Side-chain edits in a minibinder against a DUF1572 protein

A tyrosine, with an arginine and a lysine nearby, lies among the hydrophobic side chains of a largely helical site on our target, a DUF1572 domain-containing protein from Paenibacillus. Against that site sits a three-helix minibinder of 75 residues. All structures and binding outcomes here are computed rather than measured.

Target sequence: MDSSMHEFIIISKHRMYNQYLVKLRACIVLLDEQVLWRVGEAETNSIGGIINHIMVHVRRNAAKLMDPTITYKQGMEDSFIPSMQNKEQLMDEVEEAFLSFCAAILAKFTRITEVAVI

Starting binder: LKEAFKDIYYLFMWFDKHIRKLIPRVAKIMRKRIKKMKGKKNKKKAEQDLKDLLDFNPPQEVLMRFFQKVMKVLS

Predicted complex (target, then binder):
């Protein structure tokens, strides 16, 4: 593995887990179920809906890393309204999405190194 | 490969923006809850949770070094 690629993978994983996932987890855990999914009068989307939208964006980016031919339509408005509004499920799905993305980074940039001659 | 690096960089910028918008909404709810709380121990824990939530300032220098690494690979 190239030294620059190794550092890139480490920096990316640290930012995903120790900066972004930590905050999304806190936002979910600190709110009651009803508050998480509530849409206030001055608000377009619930906090849970916004987090679900972020999670879908992560999943789409992970898929594109592994298959660059994938295309997604612009406008991810449906991703603000999950089929089931469940706090525990949202937390599990967000964690899985972040794990999958970091695995995709590792696979993508390790595969380049593994193509070296034998 | 250049496009994959760019996609990841822009995803991180997108995250910074959206999480910075989300945190104040959650913090507002927590402040209202803390005002109504009884018990010094529970209130102090909730105030620490709020402080930890508000501590979001991913280093721009680390992001800049990350971008510079990408540019080296792309050149």
């Amino acid at each position: 593995m190239d030294s620059s690629m190794h550092e890139f993978i480490i920096i990316s994983k640290h930012r995903m887990y120790n900066q972004y996932l930590v905050k999304l987890r806190a936002c979910i855990v600190l709110l009651d179920e009803q508050v998480l999914w509530r849409v206030g009068e001055a608000e377009t989307n619930s906090i849970g809906g916004i987090i679900n939208h972020i999670m879908v964006h992560v999943r789409r980016n992970a898929a594109k890393l592994m298959d660059p031919t994938i295309t997604y339509k612009q406008g991810m408005e449906d991703s603000f309204i999950p089929s089931m509004q469940n706090k525990e499920q949202l937390m599990d799905e967000v964690e899985e999405a972040f794990l999958s993305f970091c695995a995709a980074i590792l696979a993508k940039f390790t595969r380049i190194t593994e193509v070296a001659v034998i | 490969l250049k496009e994959a690096f760019k996609d990841i960089y822009y995803l991180f910028m997108w995250f910074d923006k959206h999480i910075r918008k989300l945190i104040p909404r959650v913090a507002k709810i927590m402040r209202k809850r803390i005002k109504k709380m009884k018990g010094k121990k529970n209130k102090k824990k909730a105030e620490q949770d709020l402080k930890d939530l508000l501590d979001f300032n991913p280093p721009q220098e680390v992001l800049m070094r990350f971008f510079q690494k990408v540019m080296k690979v792309l050149s």

Each mutant is built on the running best, initially this starting binder, and compared with it. All edits are in the binder.

True or false: would V73M boost the binder's predicted affinity?

Result: False; predicted affinity stays level. Val73, in the binder's third helix, has no lasting contact with the target. The longer methionine only grazes target Asp2 and Ser4, probably burying too little surface to matter.

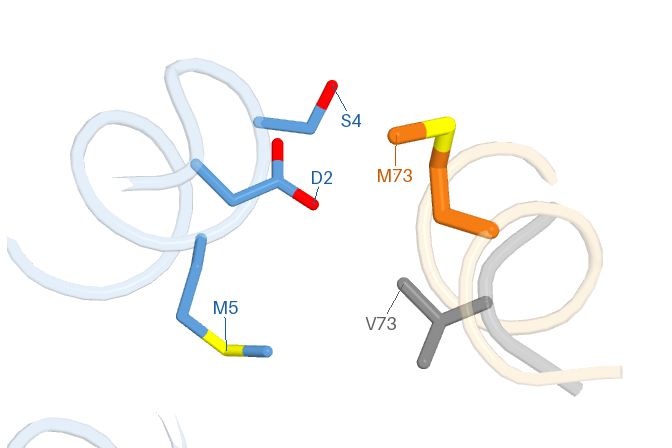
V73M, with the old side chain in gray, the new one in orange, and target Asp2, Ser4 and Met5 in blue. Dashes in these pictures mark polar contacts in a single prediction; the text goes by what most predictions agree on, which may be fewer bonds.

Is binding preserved, improved or reduced following I8V and L22G together?

Result: Greatly reduced, in the prediction. Both positions lie in the binder's first helix. Valine keeps Ile8's contacts with target Phe8, Leu65 and Phe109 but loses Ile105. Glycine gives up all of Leu22's packing against target Cys27, Ile47, Ile50 and Ile51, and may also loosen the helix. Lost hydrophobic burial is the likely cause, though the share of each edit is unknown. Neither is kept.

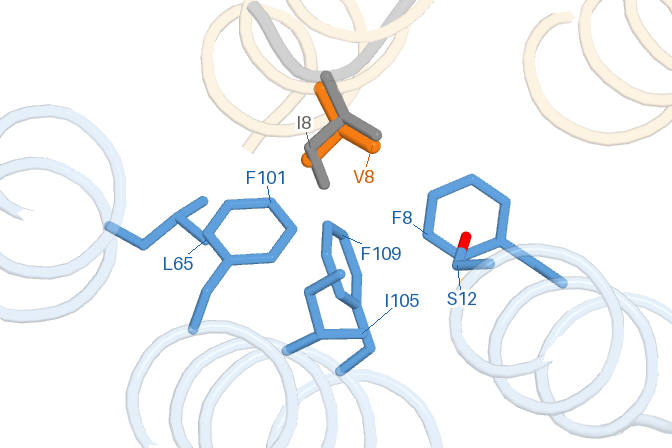
I8V among target Phe8, Leu65, Phe101, Ile105 and Phe109.

Can you determine whether binding rises after F12Q?

Result: Yes, modelled binding rises. Phe12, in the binder's first helix, rests against target Ser12, Arg15, Met16 and Tyr20. Glutamine retains most of that packing and the backbone hydrogen bond to Tyr20, while adding hydrogen bonds to Ser12 and Arg15. An amide seems to suit this partly polar patch better than a nonpolar ring. This mutant becomes the running best.

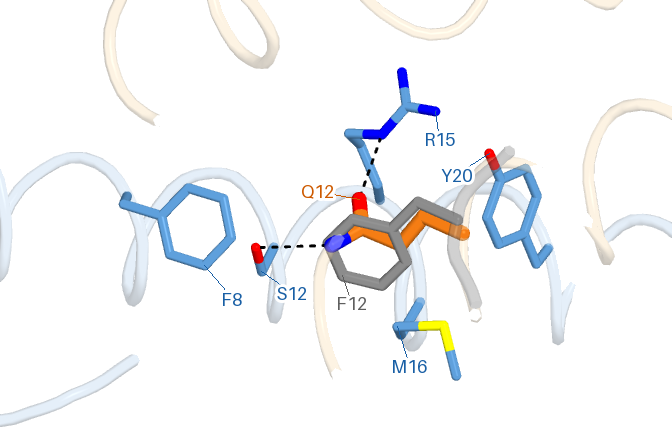
F12Q beside target Ser12, Arg15, Met16 and Tyr20.

True or false: would F66Y raise affinity?

Result: False; computed affinity holds steady. In the binder's third helix, Phe66 lies against target Ser4, Glu7, Phe8 and Ile11. Tyrosine keeps all but Ile11, and its hydroxyl finds no hydrogen bond with the target.

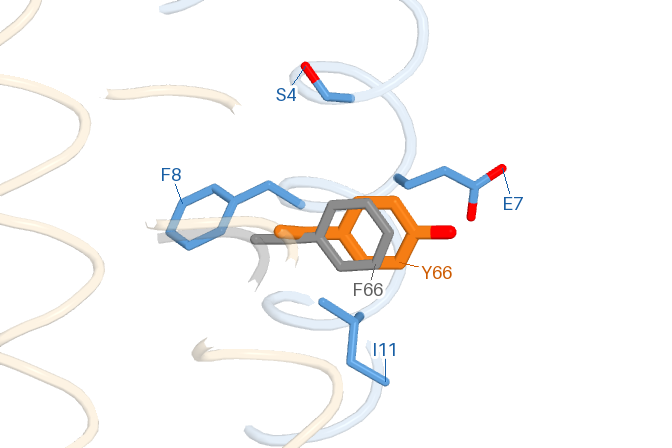
F66Y with target Ser4, Glu7, Phe8 and Ile11.

Do F5Y and F66A together preserve, improve or reduce binding?

Result: They improve predicted binding. In the binder's first helix, Tyr5 touches target Met5, Phe8, Ile9 and Phe109, as phenylalanine does. Binder Ala66 keeps only target Phe8, which binder Val70 now also reaches. The smaller side chain may let the third helix settle differently, but neither edit can be credited alone. Both join F12Q in the running best.

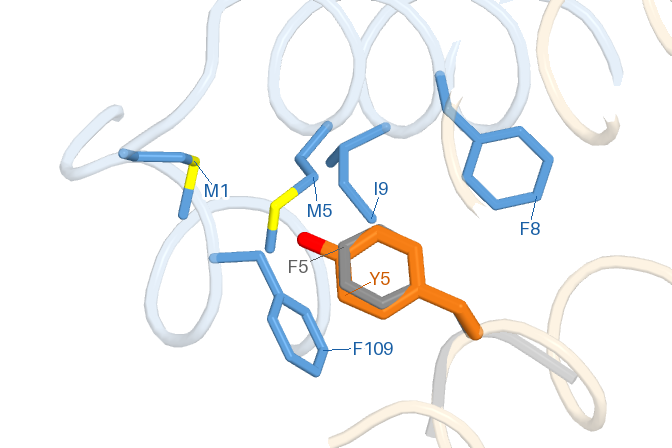
F5Y beside target Met5, Phe8, Ile9 and Phe109.

Does binding rise after F15L?

Result: Yes, it is predicted to rise. Phe15, in the binder's first helix, sits among target Met16, Tyr20, Ile54, Val58 and Phe98. Leucine loses Ile54 and holds the rest, while binder Asp16 and Pro58 gain contact with target Tyr20. Perhaps the ring is too bulky for this pocket and a smaller side chain fits more easily. F15L is carried forward.

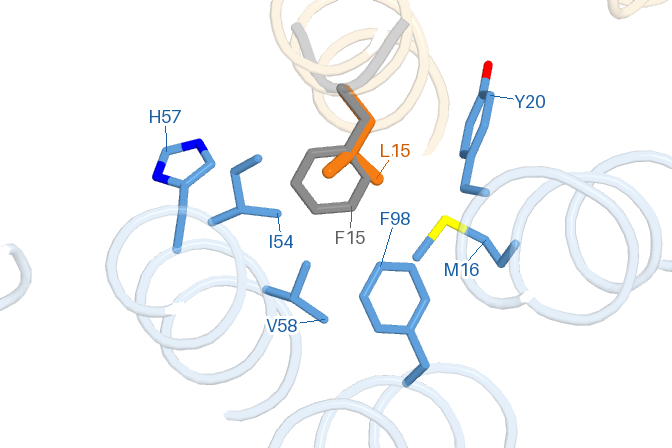
F15L among target Met16, Tyr20, Ile54, Val58 and Phe98.

True or false: would D49I with L74I strengthen binding?

Result: False; predicted affinity is about the same. Position 49, in the binder's second helix, touches target Leu30 as either aspartate or isoleucine. Position 74, in its third helix, likewise stays against target Met5. Neither isoleucine finds a new partner, and neither is kept.

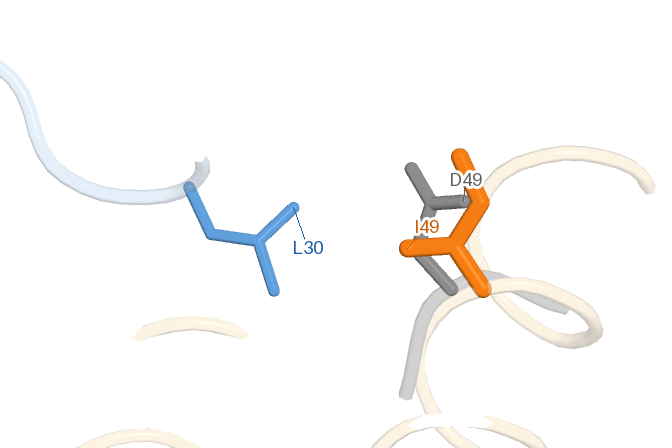
D49I next to target Leu30.

Is binding preserved, improved or reduced by D7W?

Result: Preserved, as modelled. Asp7, in the binder's first helix, forms a salt bridge with target Lys64, whereas tryptophan leans against that lysine. Packing along the lysine's carbon chain may make up for the lost charge pair. Asp7 stays.

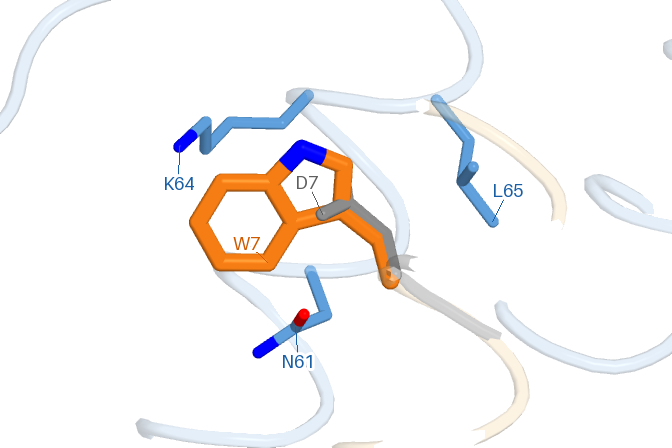
D7W with target Asn61, Lys64 and Leu65.

Can you tell whether binding rises after P58A?

Result: No rise; the prediction stays flat. Pro58, in the loop before the binder's third helix, touches target Gln19 and Tyr20. Alanine keeps Gln19 and makes a backbone hydrogen bond to target Arg15. Binder Asn57 gains a backbone bond to Gln19, but binder Gln12 loses its bond to Arg15, so the changes may cancel.

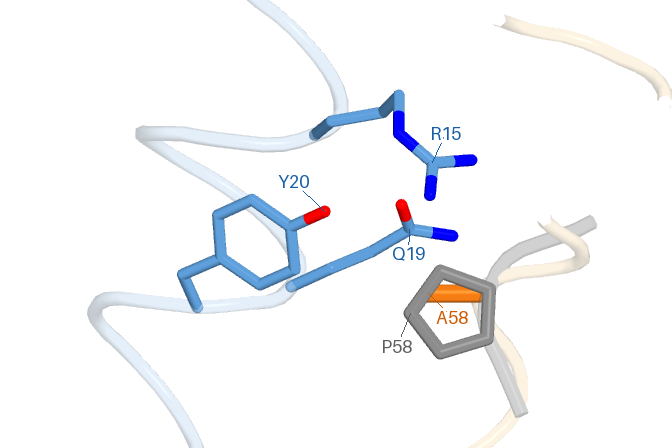
P58A near target Arg15, Gln19 and Tyr20.

True or false: would D16K boost affinity?

Result: False; modelled affinity stays level. Asp16, in the binder's first helix, pairs with target Arg15 and touches Tyr20. Lysine keeps only the tyrosine contact, and binder Gln12 also loses its hydrogen bond to Arg15. You might expect a penalty for replacing a salt bridge with like charges, and the contacts do not explain its absence.

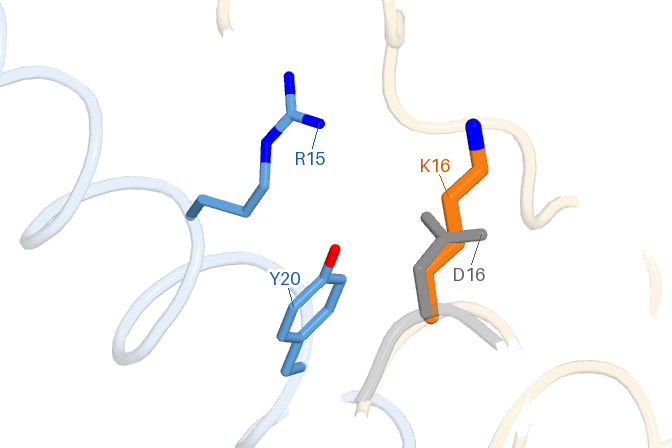
D16K beside target Arg15 and Tyr20.

Does L15I preserve, improve or reduce binding?

Result: It preserves predicted binding. Isoleucine trades target Val58 for Ile54 and still meets Met16, Tyr20 and Phe98. The pocket appears to accept either branching pattern at this size, and the running best keeps Leu15.

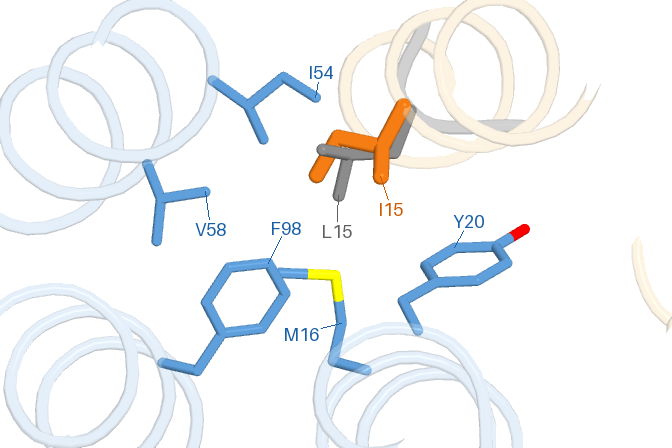
L15I among target Met16, Tyr20, Ile54, Val58 and Phe98.

Does binding rise after R25Y and F56Y together?

Result: No, computed binding stays flat. Arg25, in the binder's first helix, forms a salt bridge with target Glu43, packs against Glu43 and Ile47, and hydrogen bonds to the Asn45 backbone. Tyrosine gives up the salt bridge but adds target Ile50 and a bond to the Gly40 backbone, possibly an even trade. In the binder's loop, either ring at position 56 rests on target Tyr20 and Lys23.

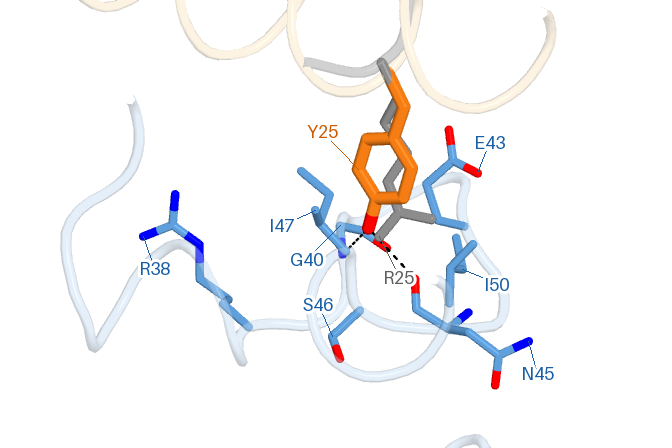
R25Y with target Gly40, Glu43, Asn45, Ile47 and Ile50.

True or false: would L63F increase affinity?

Result: False; expected affinity hardly moves. Leu63, in the binder's third helix, contacts target Phe8 and Arg15, and phenylalanine also reaches Ile11. However, binder Val62 loses Ile11 and binder Lys69 loses its salt bridge to target Glu7, so the ring seems mainly to redistribute contacts.

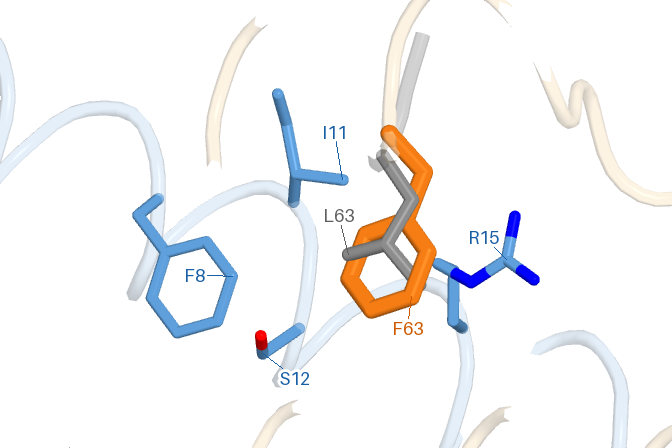
L63F beside target Phe8, Ile11, Ser12 and Arg15.

Is binding preserved, improved or reduced following I19V?

Result: Preserved, in the prediction. From the binder's first helix, valine reaches target Tyr20, Lys23 and Leu24 just as isoleucine does. Polar contacts shift nearby, but the missing carbon appears dispensable.

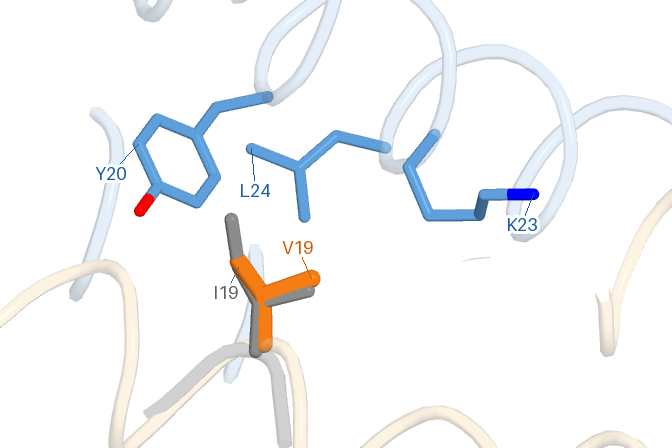
I19V with target Tyr20, Lys23 and Leu24.

Can you determine whether binding rises after L1P?

Result: No rise is predicted; it stays flat. Leu1, at the binder's tip, touches target Ile112, while proline makes no persistent contact. Chain ends are often mobile, which may be why this loss costs so little.

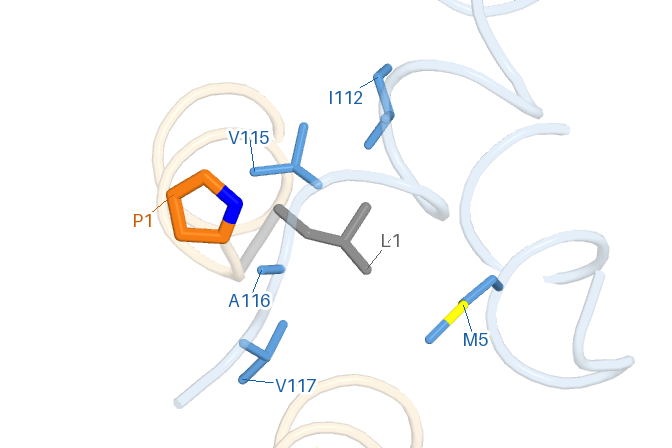
L1P with target Met5, Ile112 and Val115.

True or false: would Y5F with L15Q boost affinity?

Result: False; predicted affinity stays level. Binder Phe5 keeps target Met5, Phe8 and Ile9 and exchanges Ile112 for Phe109. Binder Gln15 keeps target Met16, Tyr20 and Phe98 and exchanges Val58 for Ile54. Unless the edits offset each other, this suggests that the hydroxyl at position 5 adds little, and that size matters more than hydrophobicity at position 15.

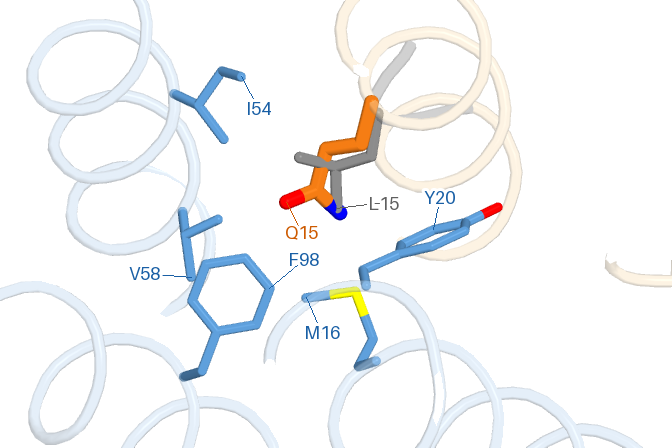
L15Q among target Met16, Tyr20, Ile54, Val58 and Phe98.

Is binding preserved, improved or reduced following R25D and V26W?

Result: Reduced, as modelled. In the binder's first helix, Asp25 loses arginine's links to target Glu43 and Asn45 and only brushes Ile47 and Ile50. Binder Trp26 keeps valine's contacts with target Cys27, Leu31 and Ile47, adding Leu30 and a hydrogen bond to the Cys27 backbone, but binder Leu22 loses Cys27. Repulsion from Glu43, crowding by the tryptophan, or both could be responsible. The pair is dropped.

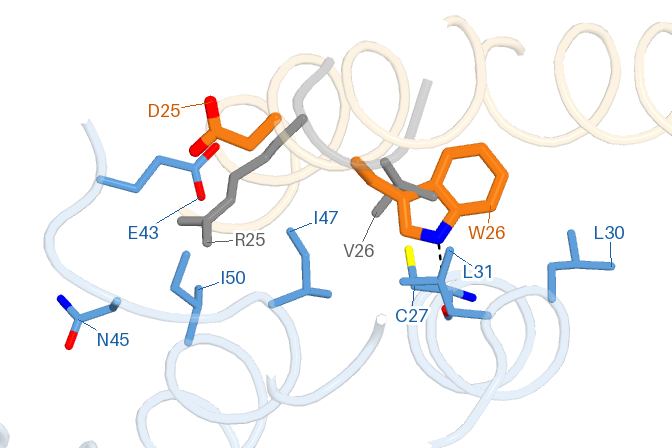
V26W and R25D with target Cys27, Leu30, Leu31, Glu43, Asn45 and Ile47.

The best design overall carries F5Y, F12Q, F15L and F66A. It is predicted to bind far better than the start, with a confidently modelled interface.

Final binder: LKEAYKDIYYLQMWLDKHIRKLIPRVAKIMRKRIKKMKGKKNKKKAEQDLKDLLDFNPPQEVLMRAFQKVMKVLS

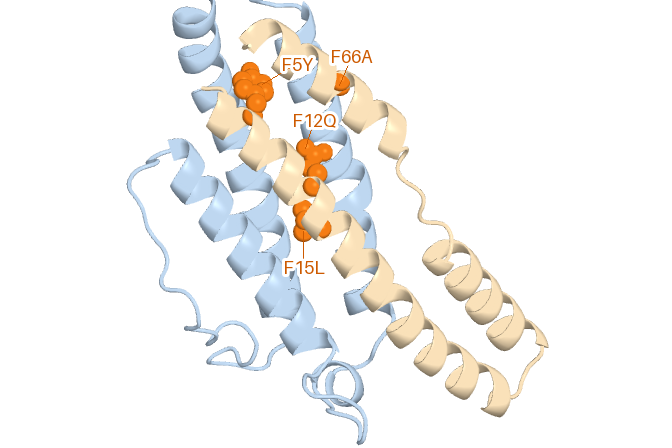
The final complex, with the target pale blue, the binder pale orange and the side chains that differ from the start as orange spheres.

So what does this target want? The predictions favor a first helix that lays hydrophobic side chains along the site, with binder Tyr5, Ile8, Leu11, Trp14, Leu15, Ile19, Leu22 and Val26 carrying much of the interface. Within that stripe, they favor glutamine at position 12, where it can hydrogen bond to target Ser12 and Arg15, and a medium-sized side chain such as leucine at 15. They also favor tyrosine at 5 paired with a small alanine at 66. At binder position 25, arginine and tyrosine both reach the backbone of the target's loop.

The predictions argue against phenylalanine at binder positions 12 and 15, against aspartate at 25 combined with tryptophan at 26, and most strongly against shortening Ile8 while removing the Leu22 side chain. The substitutions tried at binder positions 1, 7, 16, 19, 49, 56, 58, 63, 73 and 74 leave predicted binding about level, so they appear to offer room for variation.